The target was a Pseudomonas protein described as a transcription factor zinc-finger domain-containing protein, and the sequence used may represent a single domain. Its binding site spanned helices, strands and loops.

Target sequence: MACLICGATAIELLSAGHFVEMDCPECGYYGIPKELVDEISIREQKLHVERTRAYLAMRAENKQSPWITPVDINIHQLFVITPV

Starting design, a helical minibinder of 69 residues: DARLMERFAYAFIAASSPRRRRSIERDVRRNGFGRYVPHLEELYRRYRAGDYFGVEELVPRILRLVAAQ

Structure prediction before any mutation:
Amino acid sequence: MACLICGATAIELLSAGHFVEMDCPECGYYGIPKELVDEISIREQKLHVERTRAYLAMRAENKQSPWITPVDINIHQLFVITPV
Amino acid sequence: DARLMERFAYAFIAASSPRRRRSIERDVRRNGFGRYVPHLEELYRRYRAGDYFGVEELVPRILRLVAAQ
């Protein structure tokens, strides 16, 4: 299973109905809504590796759930901005 | 528990269609959190309005309510 952040081989841990949860050796444990995974693929979006890792590290430091959500993508600019 | 409710909340916001949102509401009710369905609808409303900090403010309030039960 490829990590949704960096593409490294990762383990899908829990597939509870509405979320995908991943354990990536490079990015750590995180979760993301299934709808968002589908949207990322359909729209050919990419998560910015270093910004997303920093976001997840911040969540862990604050003992918060390591979720990648549409809100956090917008607040923390987690998508790669395509250069024009 | 609160962790499960947090997953419901963010899945609800991420849902692309009313059908999927209604399905999540059904699952929320089946897990005993039916009283918080109006809060999910408010979360979605804030998200659609671009009020992302409003979403991040409301989610912890919902989770505190769930934990207090």
């Amino acid at each position: 299973m490829a990590c949704l952040i960096c593409g490294a081989t990762a383990i899908e841990l829990l597939s509870a109905g509405h979320f995908v949860e991943m354990d990536c050796p490079e990015c750590g444990y995180y979760g993301i809504p299934k709808e968002l995974v589908d949207e990322i693929s359909i729209r050919e979006q990419k998560l910015h590796v270093e910004r997303t890792r920093a976001y997840l590290a911040m969540r862990a430091e604050n003992k918060q759930s390591p979720w990648i959500t549409p809100v956090d993508i917008n607040i923390h600019q987690l998508f790669v901005i395509t250069p024009v | 528990d609160a962790r499960l409710m947090e997953r419901f909340a963010y899945a609800f916001i991420a849902a692309s269609s009313p059908r999927r949102r209604r399905s999540i509401e059904r699952d929320v009710r089946r897990n005993g959190f039916g009283r918080y369905v109006p809060h999910l609808e408010e979360l979605y409303r804030r998200y659609r309005a671009g009020d992302y900090f409003g979403v991040e403010e409301l989610v912890p309030r919902i989770l505190r309510l769930v934990a207090a039960q």

The binder's first helix lay across target His18, Phe19 and Trp67, the following loop faced target Glu35, and the fourth helix covered target Val71 and Ile75. All structures and outcomes here were computed, not measured in a laboratory. Each variant was made from the best design so far, and its mutations were carried forward only where stated.

## Variant 1: F53E

Binder Phe53, in the fourth helix, rested against target Ile75. The predicted verdict on F53E was neutral. Glutamate made no lasting contact, suggesting that the ring had contributed little.

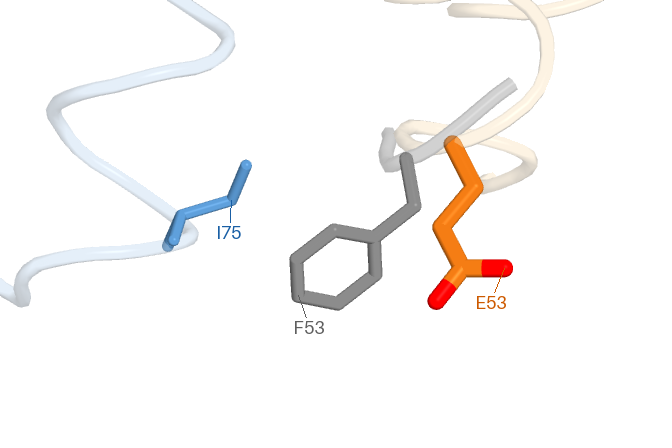
F53E beside target Ile75, with the old side chain gray, the new one orange and target residues blue. Dashes in these pictures mark polar contacts in a single prediction; the text counts only contacts that most of the models share.

## Variant 2: S16K + E56K + P60R

Binder Ser16, in the loop, hydrogen-bonded to target Glu35. In the fourth helix, Glu56 touched target Val71 near the similarly charged Asp72, while Pro60 had no regular partner. Carrying S16K + E56K + P60R, the modelled complex appeared far more stable, and all three mutations were kept.

Lys16 formed a salt bridge with target Glu39, and Lys56 with target Asp72, although the lysines lay near target Arg43 and Arg59, respectively. Arg60 stayed unengaged. Better charge matching probably helped, but no single mutation could be credited.

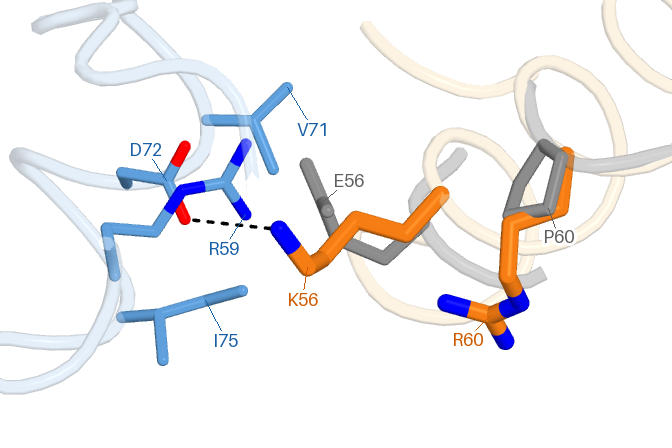
E56K and P60R with target Arg59, Val71, Asp72 and Ile75.

## Variant 3: E6W + R20T

Binder Glu6, in the first helix, paired with target Arg59 and hydrogen-bonded to target Ser65 and Trp67. Arg20, in the second helix, formed a salt bridge with target Glu35. E6W + R20T greatly hurt predicted binding. The binder could not be placed reliably, so the loss of these polar interactions was only a possible cause.

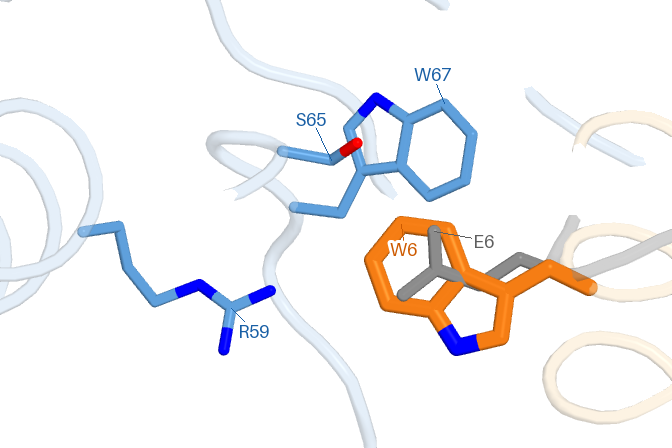
E6W with target Arg59, Ser65 and Trp67.

## Variant 4: Y36F

Binder Tyr36, in the third helix, had no persistent target contact. The computed verdict on Y36F was neutral. Phenylalanine also stayed out of the interface, so the hydroxyl seemed dispensable.

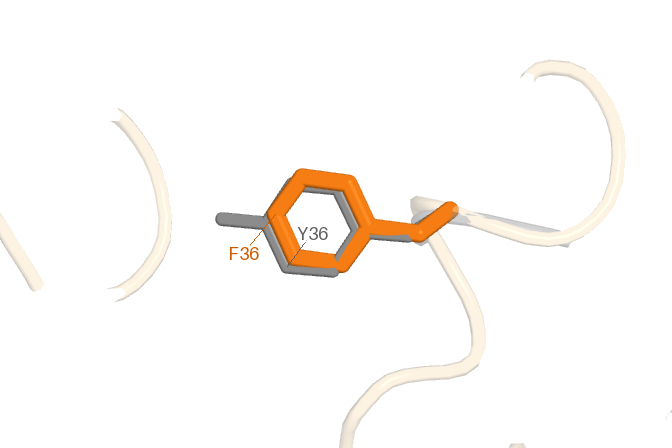
Y36F, with no target residue near enough to draw.

## Variant 5: A11S + D27E + K56R

Binder Ala11, in the first helix, touched target His18 and Phe19, and Asp27, in the second, hydrogen-bonded to that histidine. Binder Lys56 paired with target Asp72. With A11S + D27E + K56R, the modelled complex appeared about as stable as the best design so far.

Ser11 hydrogen-bonded to the backbone of target Gly17 and His18, and Glu27 retained the histidine bond. Arg56 touched target Val71 and Ile75 but lacked the salt bridge. Gains and losses may have cancelled.

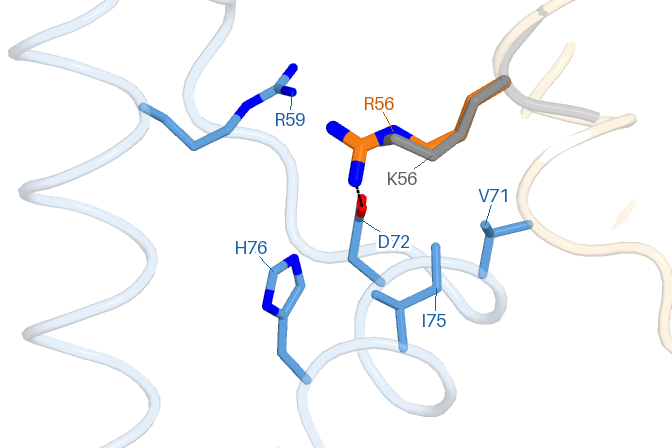
K56R with target Arg59, Val71, Asp72 and Ile75.

## Variant 6: E6Q + F8Y + R20T

Binder Glu6 and Arg20 paired with target Arg59 and Glu35, while Phe8, in the first helix, lay against target Gly17 and His18. E6Q + F8Y + R20T sharply weakened predicted binding.

Gln6 and Thr20 made hydrogen bonds to target Ser65 and Glu35 but no salt bridges. Tyr8 touched only the histidine, and binder Tyr10 and Ala11 lost target Phe19. Either lost charge pairing or poorer packing could have been responsible.

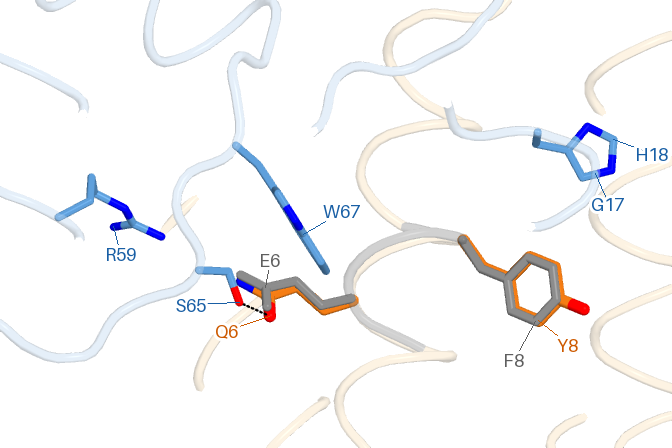
E6Q and F8Y with target Gly17, His18, Arg59, Ser65 and Trp67.

## Variant 7: R3K + K56M

Binder Arg3, in the first helix, had no regular partner, while Lys56 met target Val71 and Asp72. The predicted verdict on R3K + K56M was a loss. Lys3 only grazed target Ser65. Met56 kept the valine contact but could not form a salt bridge, the likelier cause, though it was not tested alone.

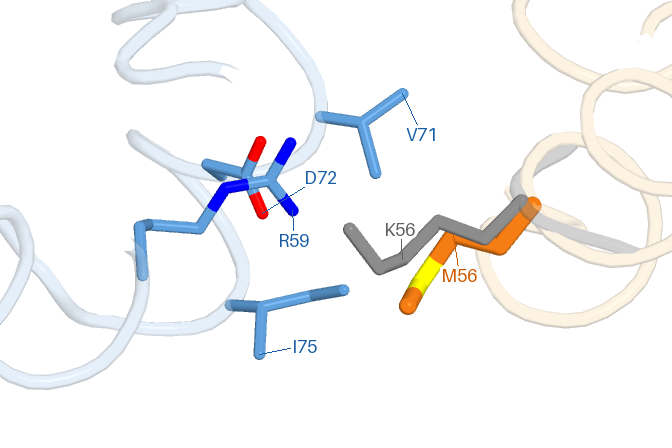
K56M with target Arg59, Val71, Asp72 and Ile75.

## Variant 8: A11S

Binder Ala11 sat against target His18 and Phe19. Carrying A11S alone, the modelled complex appeared more stable, and the mutation was kept.

Serine hydrogen-bonded to the backbone of target Gly17 and His18, probably satisfying the loop's polar groups with little added bulk. This suggested that the accompanying mutations in variant 5 had offset its benefit.

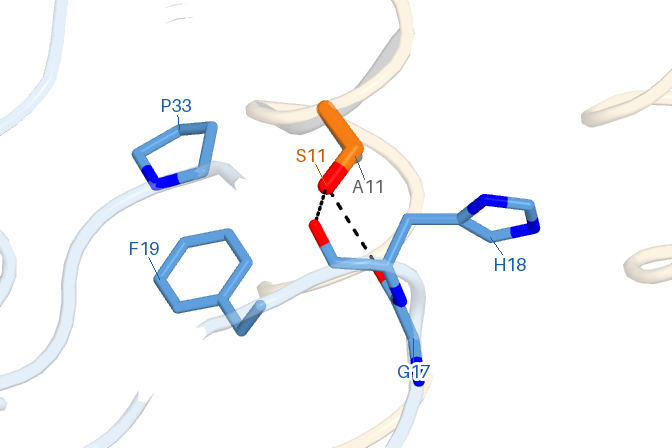
A11S with target Gly17, His18, Phe19 and Pro33.

## Variant 9: F8Y

Binder Phe8 leaned on target Gly17 and His18. F8Y greatly hurt predicted binding. Tyrosine held no lasting contact, binder Leu4 and Arg7 lost target Ala16, and Ser11 lost its bond to target Gly17. The added hydroxyl apparently disturbed the fit along this loop, and may also have contributed in variant 6.

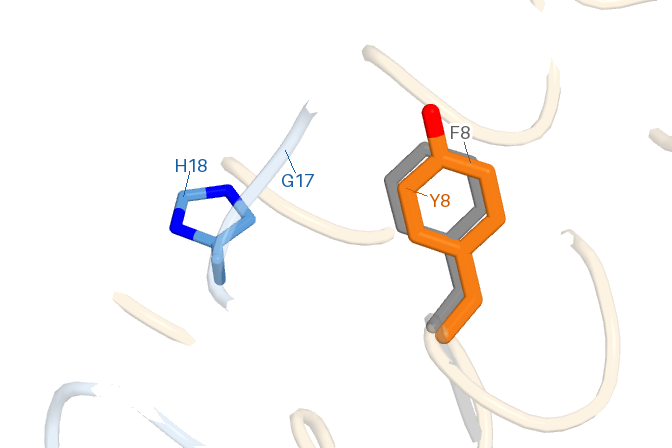
F8Y with target Gly17 and His18.

## Variant 10: R7L + Y10L + K56Y

In the first helix, binder Arg7 paired with target Glu21, hydrogen-bonded to the target's Ala16 backbone and touched its Gly17, Phe19 and Trp67. Binder Tyr10 met target Phe19 and Thr69, and Lys56 paired with target Asp72. The computed verdict on R7L + Y10L + K56Y was a large loss. No dependable arrangement emerged, leaving the removal of salt bridges and aromatic packing a plausible but unconfirmed explanation.

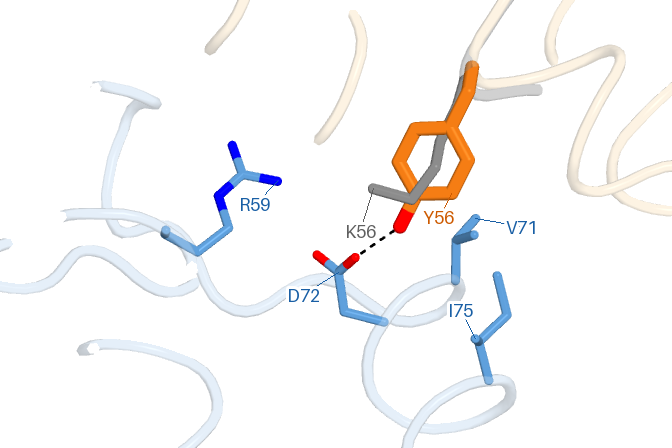
K56Y with target Arg59, Val71, Asp72 and Ile75.

## Variant 11: E6D + Y52F

Binder Glu6 hydrogen-bonded to target Ser65 and Trp67, while Tyr52, in the fourth helix, covered target Val71, Asn74 and Ile75. With E6D + Y52F, the modelled complex appeared about as stable as before. Asp6 preserved the hydrogen bonds and Phe52 the packing, so neither the longer acid nor the hydroxyl seemed necessary.

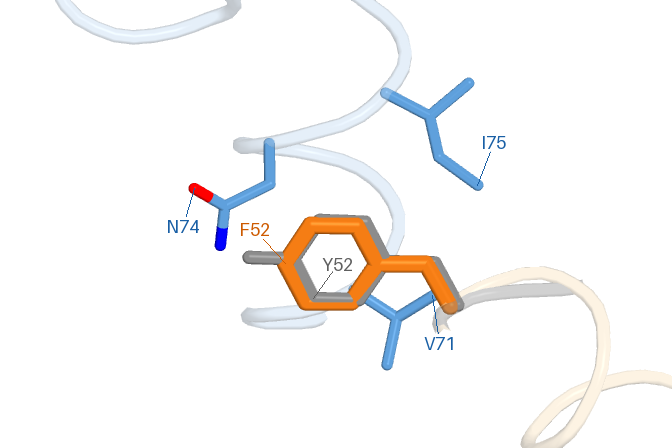
Y52F with target Val71, Asn74 and Ile75.

## Variant 12: Y52L

The ring of binder Tyr52 lay over target Val71, Asn74 and Ile75. Y52L neither helped nor hurt predicted binding. Leucine reached the same residues, implying that hydrophobic bulk sufficed without an aromatic ring.

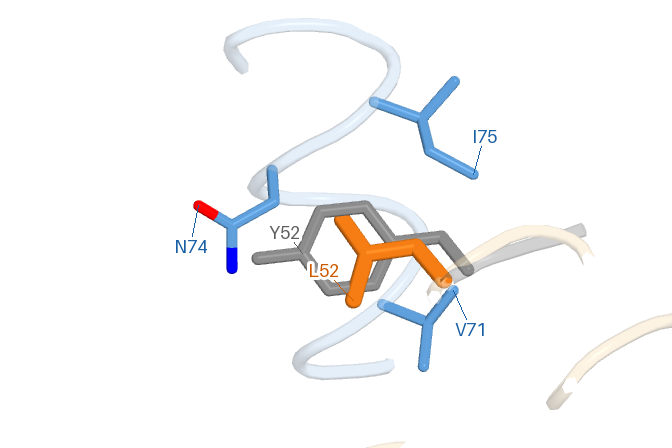
Y52L with target Val71, Asn74 and Ile75.

## Variant 13: A14R

Binder Ala14, in the first helix, touched target Pro33 and Pro70. The predicted verdict on A14R was a large loss. The variant had no reliable placement, probably because a long, charged side chain could not fit where a methyl group had met the prolines.

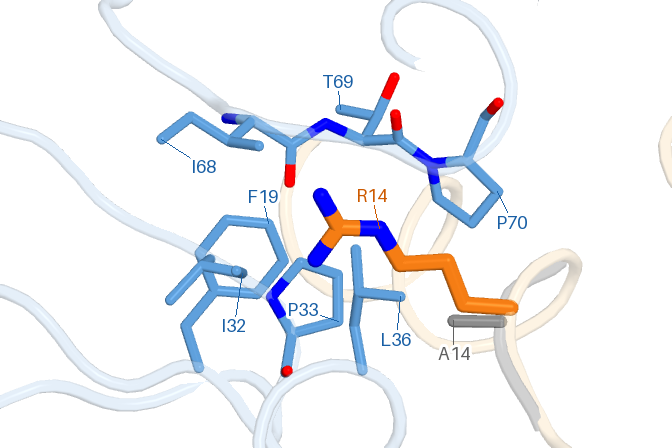
A14R laid onto the earlier design's pose, with target Phe19, Pro33, Leu36 and Pro70.

## Variant 14: K16S + D27E

Binder Lys16 made a backbone hydrogen bond with target Glu35 and touched target Glu39, while Asp27 bonded to target His18. Carrying K16S + D27E, the modelled complex appeared about as stable as the best design so far.

Ser16 added a hydrogen bond to target Glu35, and Glu27 kept the histidine bond. Unless Glu27 compensated, the lysine here was not essential.

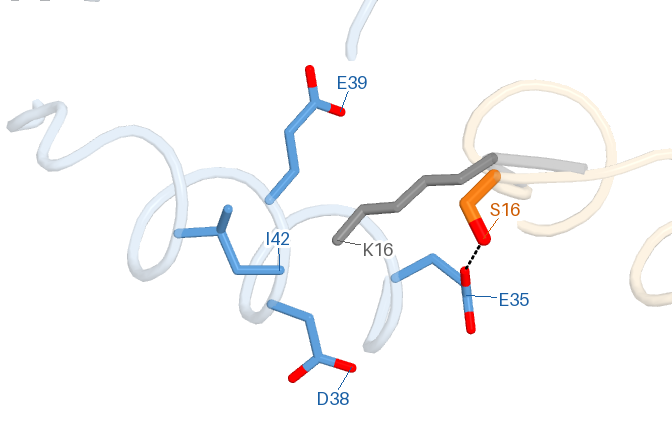
K16S with target Glu35, Asp38, Glu39 and Ile42.

## Variant 15: E6D + S11T + D27G

Binder Glu6 hydrogen-bonded to target Ser65 and Trp67, Ser11 to the backbone of target Gly17 and His18, and Asp27 to that histidine. E6D + S11T + D27G severely weakened predicted binding.

Asp6 kept its bonds, but Thr11 merely touched the histidine, Gly27 lost contact, and neighbouring contacts with target Ala16 and Gly17 disappeared. Since E6D had been tolerated in variant 11, one or both of the other mutations were the likelier cause.

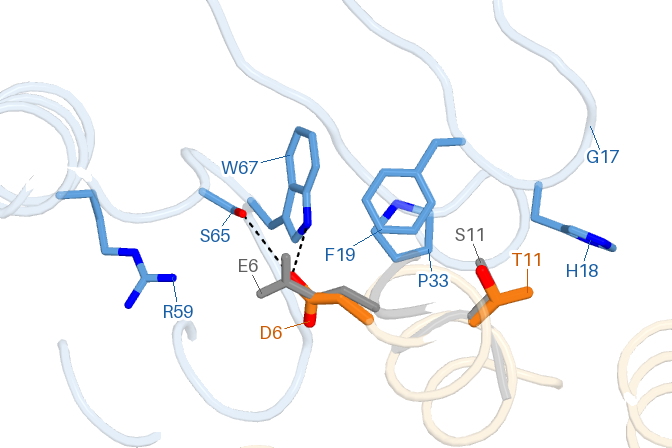
S11T and E6D with target Gly17, His18, Ser65 and Trp67.

## Variant 16: S11A + K16R + S23E

Binder Ser11 bonded to the target's loop backbone, Lys16 met target Glu35 and Glu39, and Ser23, in the second helix, had no regular partner. The computed verdict on S11A + K16R + S23E was neutral.

Ala11 traded the hydrogen bonds for contact with target Phe19, and Glu23 stayed unengaged. Arg16 formed a salt bridge with target Glu39, perhaps compensating despite nearby target Arg43.

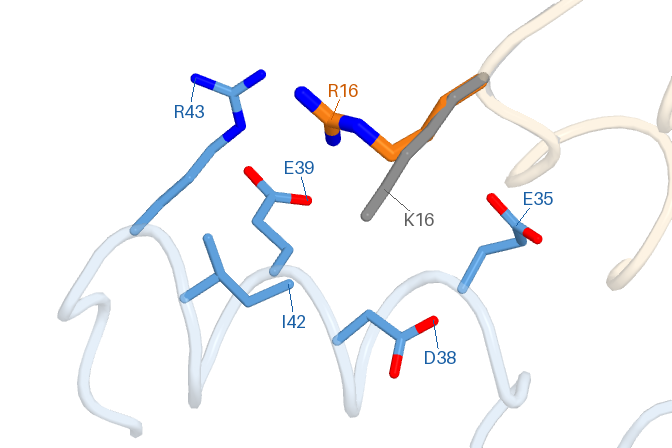
K16R with target Glu35, Glu39 and Arg43.

## Variant 17: K16R + R20S

Binder Lys16 contacted target Glu35 and Glu39, while Arg20 formed a salt bridge with the former. K16R + R20S helped predicted binding, and both mutations were kept.

Arg16 retained the backbone hydrogen bond and lay against target Glu35, to which Ser20 also hydrogen-bonded. The contacts did not readily explain the gain, since a salt bridge was lost, and neither mutation was tested alone.

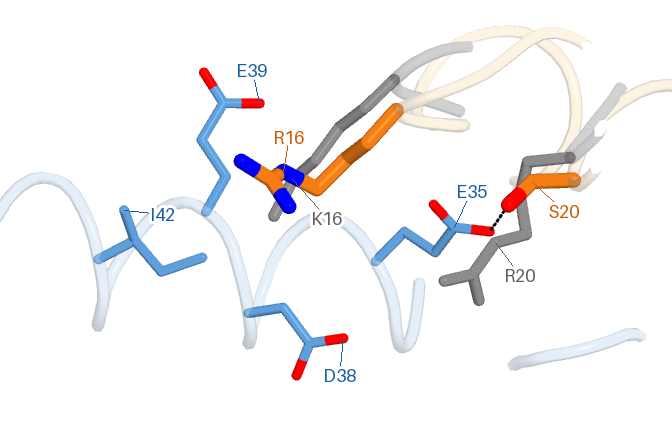
K16R and R20S with target Glu35, Asp38, Glu39 and Ile42.

## What the target favored

The best design overall was variant 17, carrying A11S + S16R + R20S + E56K + P60R relative to the start. It was predicted to bind far better than the starting design, with a confidently modelled interface.

Final sequence: DARLMERFAYSFIAARSPRSRRSIERDVRRNGFGRYVPHLEELYRRYRAGDYFGVKELVRRILRLVAAQ

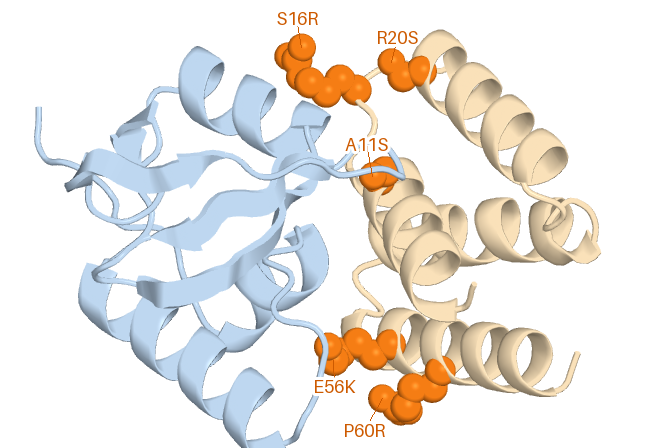
The final complex, with the target pale blue, the binder pale orange and side chains changed from the start as orange spheres.

The predictions favored a close fit along the binder's first helix: phenylalanine at position 8 against target Gly17 and His18, serine at 11 bonding to their backbone, and alanine at 14 against the target prolines. Evidence from combined mutations also supported keeping binder Arg7 and Tyr10, an acidic hydrogen-bond partner at both 6 and 27, and lysine at 56 opposite target Asp72. Near target Glu35, arginine at 16 with serine at 20 fared best.

Binder position 52 accepted aromatic or aliphatic bulk, and positions 36 and 53 tolerated the changes tried. The predictions argued against tyrosine at 8, a large charged residue at 14, and combinations that removed the charges at 6, 7 or 56 or the hydrogen bonds to the target's His18 loop.